Design review of an antibody Fv against a 4Fe-4S domain-containing protein

The target was a 4Fe-4S domain-containing protein from a Candidatus Bathyarchaeota archaeon, possibly a single domain of it.

Target sequence: MSGSVEGFRVEISRGRCLKDPTKVMIEAFYPEGFGDSVEMLALILPPLKARYSRQNRCTTIINEGRLIGVYSDGRILFCAKDMDEIRSILKYVRNLLEEASRLVREKGPPRVEDVEAYGRISVFKLYDYLPKTNCGLCGYSTCIAFATKVLQGEAKLKDCSLLSIYEWKHLVIKLEKDFNTTILKSLGWFA

Starting Fv: VH: EVQLVESGGGLVQPGGSLRLSCSASGFILEYQAIHWVRQVPGKGLVWISFTLQVLGYTAYADSVRGRFIISRDNAKNTLYLEMNNLRGEDTAVYYCARKNDDRSDWGQGTLVTVSS VL: DIQLTQSPDSLAVSLGERATINCKSSQSLSLSDVGVNLLNWYQQRPGQPPRLLIHWASRRISGVPDRFSGSGFGTDFTLTITSLQAEDVAIYYCQQSSSTSGTFGQGTKLEIK

Computed backbone of the complex, before any changes:
Amino acid sequence: MSGSVEGFRVEISRGRCLKDPTKVMIEAFYPEGFGDSVEMLALILPPLKARYSRQNRCTTIINEGRLIGVYSDGRILFCAKDMDEIRSILKYVRNLLEEASRLVREKGPPRVEDVEAYGRISVFKLYDYLPKTNCGLCGYSTCIAFATKVLQGEAKLKDCSLLSIYEWKHLVIKLEKDFNTTILKSLGWFA
Amino acid sequence: EVQLVESGGGLVQPGGSLRLSCSASGFILEYQAIHWVRQVPGKGLVWISFTLQVLGYTAYADSVRGRFIISRDNAKNTLYLEMNNLRGEDTAVYYCARKNDDRSDWGQGTLVTVSS
Amino acid sequence: DIQLTQSPDSLAVSLGERATINCKSSQSLSLSDVGVNLLNWYQQRPGQPPRLLIHWASRRISGVPDRFSGSGFGTDFTLTITSLQAEDVAIYYCQQSSSTSGTFGQGTKLEIK
Repeated sequence: MSGSVEGFRVEISRGRCLKDPTKVMIEAFYPEGFGDSVEMLALILPPLKARYSRQNRCTTIINEGRLIGVYSDGRILFCAKDMDEIRSILKYVRNLLEEASRLVREKGPPRVEDVEAYGRISVFKLYDYLPKTNCGLCGYSTCIAFATKVLQGEAKLKDCSLLSIYEWKHLVIKLEKDFNTTILKSLGWFA
Repeated sequence: EVQLVESGGGLVQPGGSLRLSCSASGFILEYQAIHWVRQVPGKGLVWISFTLQVLGYTAYADSVRGRFIISRDNAKNTLYLEMNNLRGEDTAVYYCARKNDDRSDWGQGTLVTVSS
Repeated sequence: DIQLTQSPDSLAVSLGERATINCKSSQSLSLSDVGVNLLNWYQQRPGQPPRLLIHWASRRISGVPDRFSGSGFGTDFTLTITSLQAEDVAIYYCQQSSSTSGTFGQGTKLEIK
């Protein structure tokens, strides 16, 4: 069975998903493929919410507890319970792919080794750019917990109020030296 | 070189008041997380308060909340601990400390004795 | 509130021998997502302010001798001093760093036997 949803051809599997039997496997397809936008997708999302696989040419996204596979050949694979969820997921993925495609046109395709390194960034590396005061004003009682939440996409790096204060500017300078603007945006540094 | 110096300790009667000072050199106190910790002679360390002055944030232990008040003089790079309604159990050496996860700078402490 | 209980309250150990100090937390100090435990160890020599030795249960502070090591996870933590030296005579405190209060254990006095 095929139909068009959010600009994708959609097929609904008869089989139930292994991890959630109340849902079925959905395959959405875009015939022209996504190419290098798949790698860019991994850079514009938080590292713990997206992972690029070079072997599969796929970025796997975690969104609201869902796993969504986005393949360079134009496939999008996910589990859904009904048409409302299918439409919601595909709208979300379409918006991300439009942003990724725009960035590839503007900045060129990302280097795969940079994408893979970003996907493996440690909480301790991000933590090194934080003041380590454990003041709690970002909503997390420790800077290491905050760094974890930023990498999970549950907090924004700019939520650390001290990073906007002149005396802590040396951390920001190091951060902007070590990370490109695409990565800093995905970590929530820019407004 | 980083230094913290506490002062203002002494003998005070129960119900009295005393103001401790914490003066810093080698860093700007307003921008750092500063803790007060006390130690009853022969006993363990007890956290009392935390302040981050640049953001106007202060927290107190339940045992001192409402009686102890942190204030500051940024021109002198000095933090004050105003201690009111003092009790015998407030007798201790009082430390101020700059504490980050991997760094801890402490003063030598100042003794407060509450005795009639 | 998070409470920390150290054991023993005091111990005497011969020079060159091994000392073991335990700390138990009323709540887990583990950030399981990162494998970090928010527990510090301090040394306080007679007449001196406290000195940070170990942070996050096992990470030795720069300048602290290799004979000091920390281990543990969740609620149970251990400070170990191998090859005890005379300068190690001190009171040792564990401290939780999971909350802004940063509560300390009651301390363990280490003496030379």

All structures and binding effects described here were computed, and none was measured.

The first step combined H:N100E and L:D33A, and it ranked far worse than the starting design. (H: and L: mark the binder's heavy and light chains, each numbered sequentially; unprefixed residues are the target's.) H:Asn100 in CDR-H3 had rested against Lys132, and L:Asp33 in CDR-L1 had hydrogen-bonded to Gln152. Alanine could not keep that side-chain bond, though glutamate might have paired with the lysine. The variant could not be placed reliably on the target, so the cause stayed unclear and the starting design remained the parent.

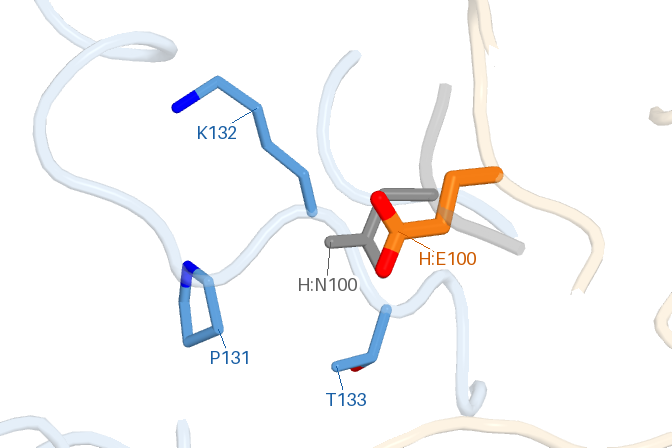
H:N100E near Pro131, Lys132 and Thr133, with the old side chain in gray, the new one in orange and target residues in blue. The close-ups each come from a single predicted structure, whose polar contacts are dashed; the text counts only contacts that most of the models share.

The next step, H:Y31K with L:L31F and L:D33I, was predicted to be neutral. In CDR-H1, H:Lys31 formed a salt bridge with Glu167 but gave up the tyrosine's contact with Ile165. In CDR-L1, L:Phe31 extended the leucine's contact with Ala145 to Ile144 and Thr148, while L:Ile33 traded the Gln152 hydrogen bond for packing against Thr148. Contacts were also gained and lost elsewhere, and the changes may have cancelled. The parent was kept.

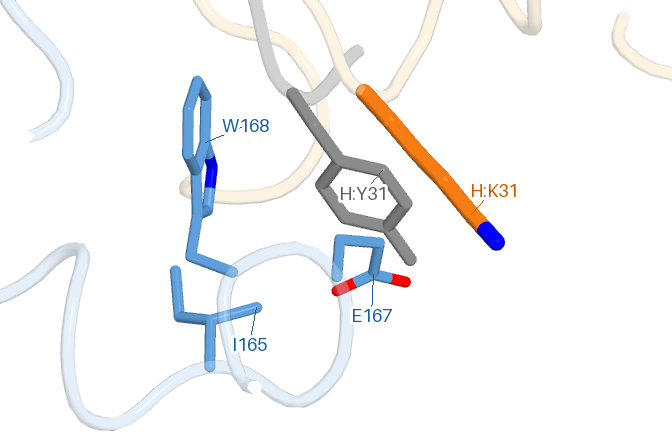
H:Y31K beside Ile165, Glu167 and Trp168 of the target.

With H:I28P, L:W56S and L:S98P, predicted affinity fell sharply. L:Trp56 in CDR-L2 had covered Phe124, Tyr127 and Ile144, a hydrophobic helical surface that serine was probably too small and polar to fill. The prolines could also have distorted their loops: H:Ile28 had only grazed Glu167, but L:Ser98 in CDR-L3 had made a backbone hydrogen bond to Ser141. No dependable complex emerged to separate these explanations, and all three were dropped.

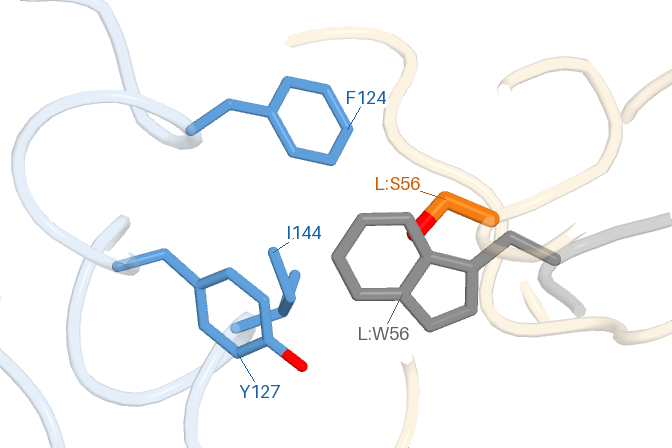
L:W56S with the target's Phe124, Tyr127 and Ile144.

H:A33M, L:L38F and L:S98A together were predicted to strengthen binding. H:Met33 in CDR-H1 kept the alanine's contact with Thr133 and reached on to Cys135. L:Phe38 in CDR-L1 settled against Thr142 and Ile144, which leucine had only brushed. L:Ala98 lacked the backbone hydrogen bond to Ser141, while H:Phe50 lost Cys135 and H:Leu55 lost Ser161. Fuller packing by the larger hydrophobic side chains plausibly outweighed those losses, although no substitution was tested alone. This variant became the parent.

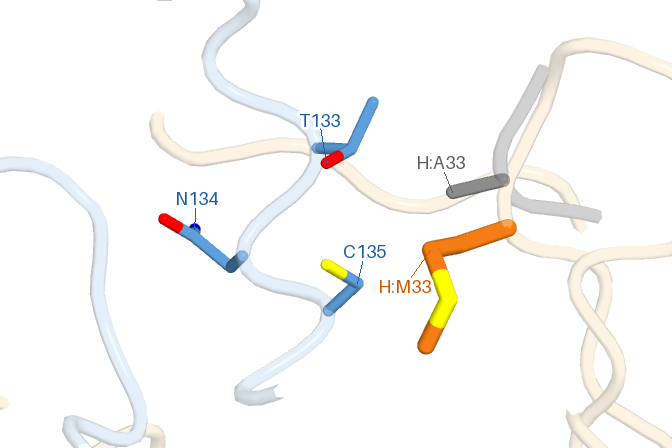
H:A33M next to Thr133, Asn134 and Cys135 of the target.

A step introducing H:Y57R, H:D101Y and L:L31P ranked much worse. In the parent, H:Tyr57 in CDR-H2 lay against Leu137, H:Asp101 in CDR-H3 hydrogen-bonded to Tyr127 and Asn134, and L:Leu31 contacted Ile144 and Ala145. A bulky tyrosine seemed unlikely to reproduce the compact carboxylate's bonds, and proline might have bent CDR-L1. The binding mode was too uncertain to show which mattered, and the parent stood.

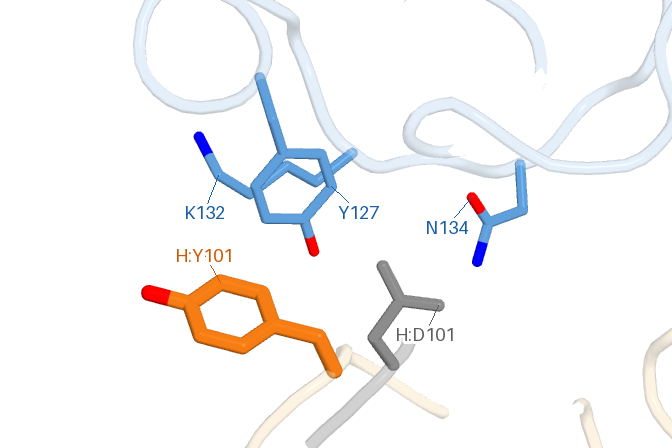
H:D101Y, laid onto the parent's pose, with Tyr127, Lys132 and Asn134 of the target.

Pairing H:L52G with L:D33L was predicted to be strongly deleterious. H:Leu52 in CDR-H2 had spanned Cys135 and Leu162, so glycine would be expected to leave a gap and loosen the loop. L:Asp33 had touched Thr148 and bonded to Gln152, and leucine could offer only the nonpolar part of that interaction. The new contacts could not be modelled with confidence, and the pair was discarded.

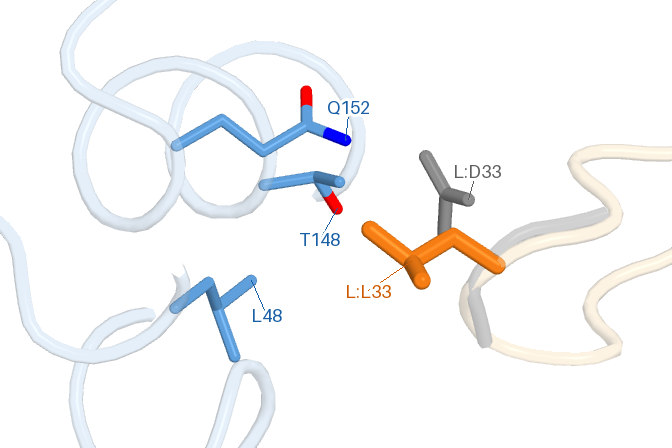
L:D33L with the target's Leu48, Thr148 and Gln152.

H:L52W, H:N100T and L:T100Q were predicted to weaken binding greatly. H:Asn100 had been only loosely in touch with Lys132 and Thr133, as had L:Thr100 in CDR-L3 with Asn134, Cys135, Gly136 and Ser141. Tryptophan may have overfilled the space that H:Leu52 occupied between Cys135 and Leu162. Together with the glycine result, this suggested a site suited to a medium-sized side chain, but both variants carried other changes and neither gave a trustworthy complex. The parent was unchanged.

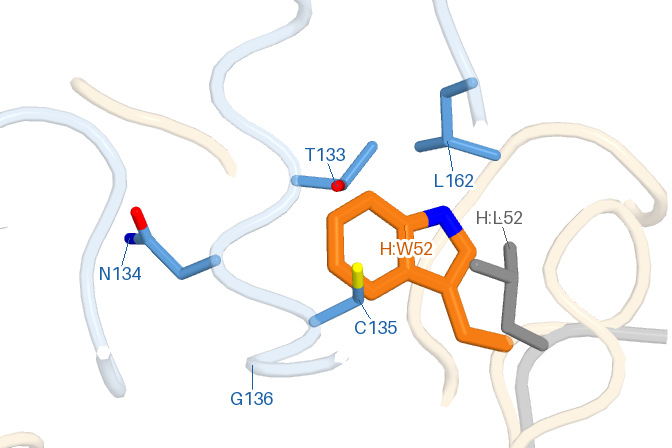
H:L52W, laid onto the parent's pose, with Thr133, Asn134, Cys135, Gly136 and Leu162 of the target.

Predicted affinity fell when H:D102Y was combined with the reversion L:F38L. H:Tyr102 in CDR-H3 reached Tyr127, where aspartate had made no lasting contact. L:Leu38, however, held Thr142 while losing Ile144, and L:Asp33 slipped off Thr148. The result was consistent with the phenylalanine ring being useful, though a cost from the new tyrosine could not be excluded. Neither substitution was kept.

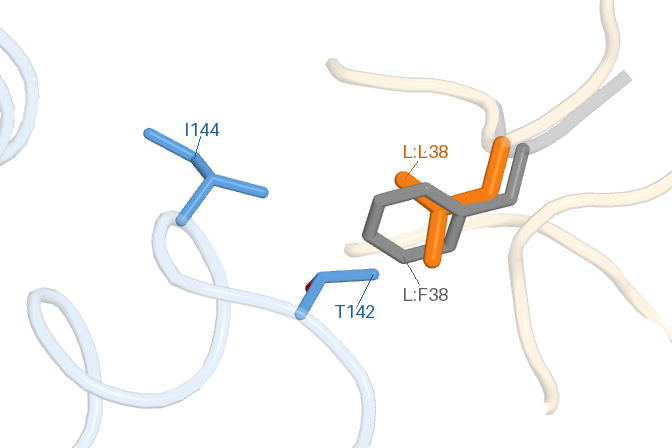
L:F38L beside Thr142 and Ile144 of the target.

Two CDR-H2 substitutions, H:L55F and H:Y57R, ranked better than the parent. H:Phe55 retained the leucine's contacts with Leu137, Leu162 and Ile165 and added Ser161. H:Arg57 stayed against Leu137, while also contacting Cys135 and hydrogen-bonding to its backbone. Arginine's aliphatic stem and hydrogen-donating tip appeared well matched to this loop. In CDR-H3, H:Asn100 closed in on Lys132, and H:Asp101 gained a main-chain hydrogen bond with the same residue. Both substitutions were carried forward. The earlier setback involving H:Y57R therefore probably arose from H:D101Y or L:L31P.

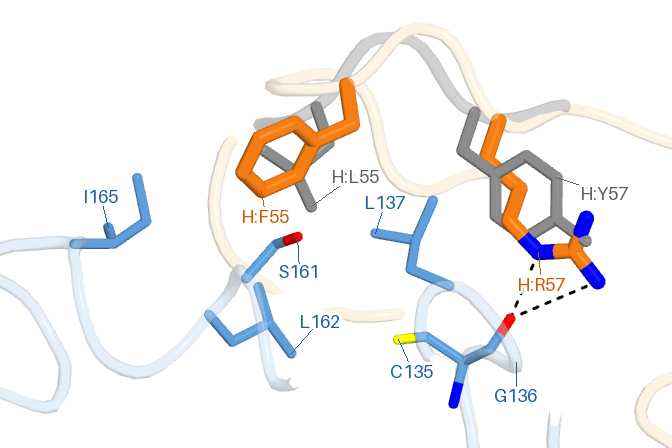
H:L55F and H:Y57R with the target's Cys135, Gly136, Leu137, Ser161, Leu162 and Ile165.

The reversion H:F55L, made alongside L:F38M, ranked worse. H:Leu55 touched the same residues as the phenylalanine had (Leu137, Ser161, Leu162 and Ile165), and L:Met38 still reached Thr142 and Ile144. The contacts thus did not explain the decline. Broad, rigid rings may have fitted one or both surfaces more closely, and the parent kept its phenylalanines.

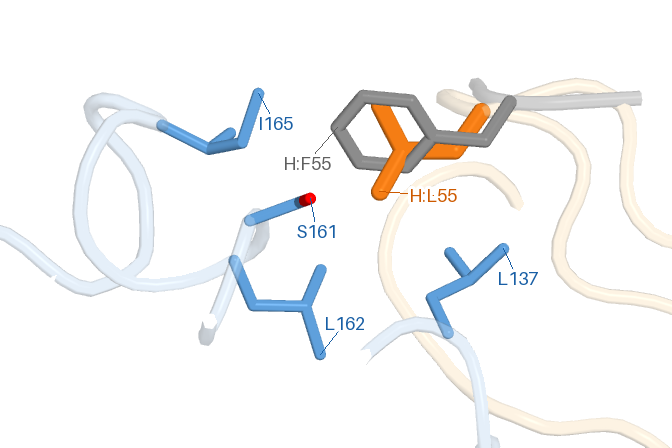
H:F55L with Leu137, Ser161, Leu162 and Ile165 of the target.

H:E30S with L:T100I left predicted affinity about the same. Neither glutamate nor serine at H:30 in CDR-H1 engaged the target steadily. L:Ile100 skimmed Asn134, Cys135 and Ser141 as threonine had, along with Gly136, while H:Arg57 lost its packing against Cys135. Both substituted positions seemed peripheral, and the parent was retained.

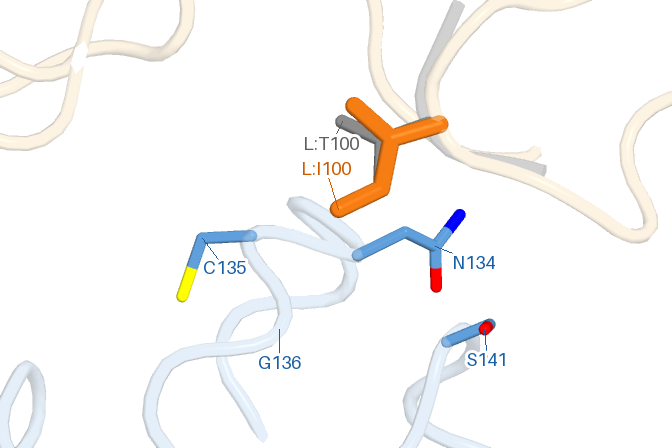
L:T100I near the target's Asn134, Cys135, Gly136 and Ser141.

The combination of H:Q32Y, H:N100M and L:D33L was predicted to be beneficial. H:Tyr32 in CDR-H1 preserved the glutamine's hydrogen bond to Glu167 and contact with Trp168, and its ring also lay against Glu167. H:Met100 gave up Thr133 but stayed on Lys132, whose aliphatic stem could suit a flexible nonpolar neighbor. L:Leu33 sat against Thr148, where aspartate had by then made only glancing contact with Thr148 and Gln152. H:Leu52 additionally reached Leu137. The credit could not be divided, and all three entered the parent. Since L:D33L was tolerated here, H:L52G became the likelier cause of that pair's earlier decline.

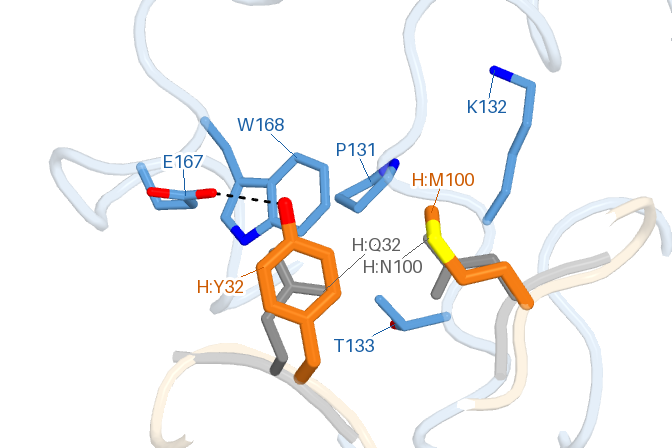
H:Q32Y and H:N100M with Pro131, Lys132, Thr133, Glu167 and Trp168 of the target.

H:E30L and H:K99M produced no appreciable change in rank. H:30 again made no steady target contact, and H:Met99 in CDR-H3 only brushed Thr133, as lysine had. Added hydrophobicity apparently achieved little without a surface in close reach, so neither was adopted.

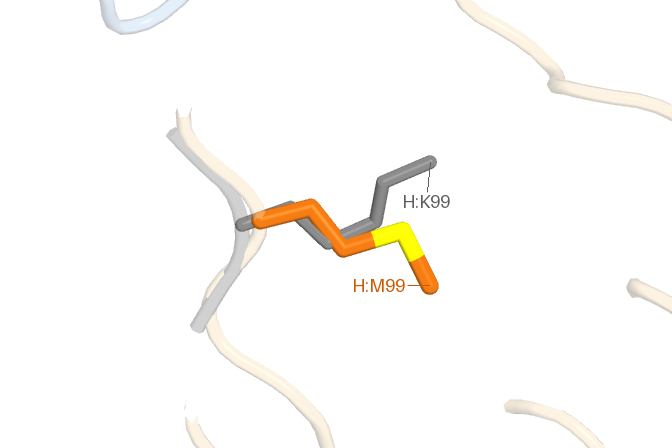
H:K99M, with no target residue close enough to be drawn.

Predicted affinity dropped steeply with H:Y32V and L:V36P. Valine lacked the hydroxyl and reach with which H:Tyr32 had engaged Glu167 and Trp168. Proline might have reshaped CDR-L1 where L:Val36 had met Phe124. With no reliable model of the complex, either could have been responsible, and the parent was kept.

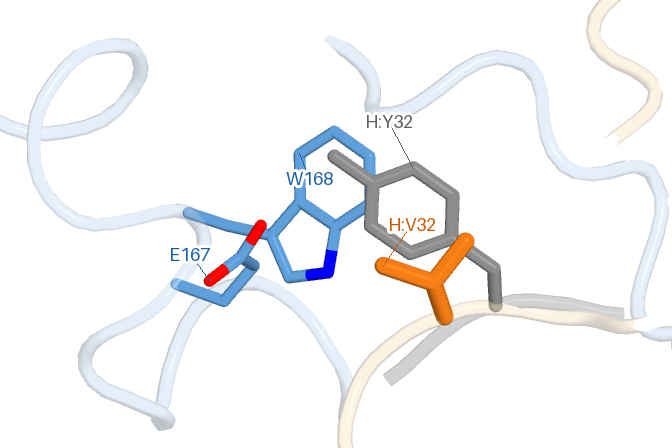
H:Y32V beside Glu167 and Trp168 of the target.

The best design overall carried H:Q32Y, H:A33M, H:L55F, H:Y57R, H:N100M, L:D33L, L:L38F and L:S98A. It ranked far better than the start, and its interface was predicted with confidence.

Final Fv: VH: EVQLVESGGGLVQPGGSLRLSCSASGFILEYYMIHWVRQVPGKGLVWISFTLQVFGRTAYADSVRGRFIISRDNAKNTLYLEMNNLRGEDTAVYYCARKMDDRSDWGQGTLVTVSS VL: DIQLTQSPDSLAVSLGERATINCKSSQSLSLSLVGVNFLNWYQQRPGQPPRLLIHWASRRISGVPDRFSGSGFGTDFTLTITSLQAEDVAIYYCQQSASTSGTFGQGTKLEIK

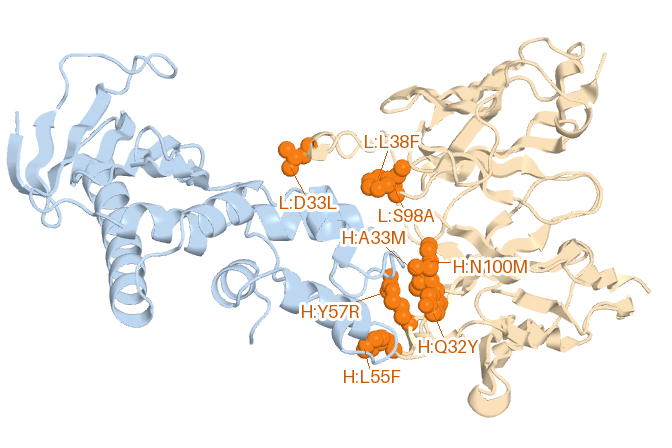
The whole final complex, with the target in pale blue, the binder in pale orange and side chains that differ from the start as orange spheres.

For this target, the predictions favored broad hydrophobic coverage secured by well-placed hydrogen bonds, with the caveat that every step changed several residues. On the light chain, they favored aromatics at L:56 and L:38 over Phe124, Tyr127, Thr142 and Ile144, supported by nonpolar side chains at L:31, L:33, L:34 and L:36. On the heavy chain, they favored methionine at H:33, leucine at H:52 and phenylalanine at H:55 across the surface running from Thr133 and Cys135 to Leu162 and Ile165, with methionine at H:100 against Lys132. The preferred polar anchors were H:Asp101 to Tyr127, Lys132 and Asn134, H:Arg57 to the Cys135 backbone, and H:Tyr32 to Glu167.

The predictions argued against prolines in the contacting loops, drastic size changes at H:52, small residues at L:56 or H:32, and replacing H:Asp101 with a bulky aromatic. Glutamate and threonine at H:100 appeared only in variants that ranked far worse, and the substitutions tried at H:30, H:99 and L:100 brought no predicted gain.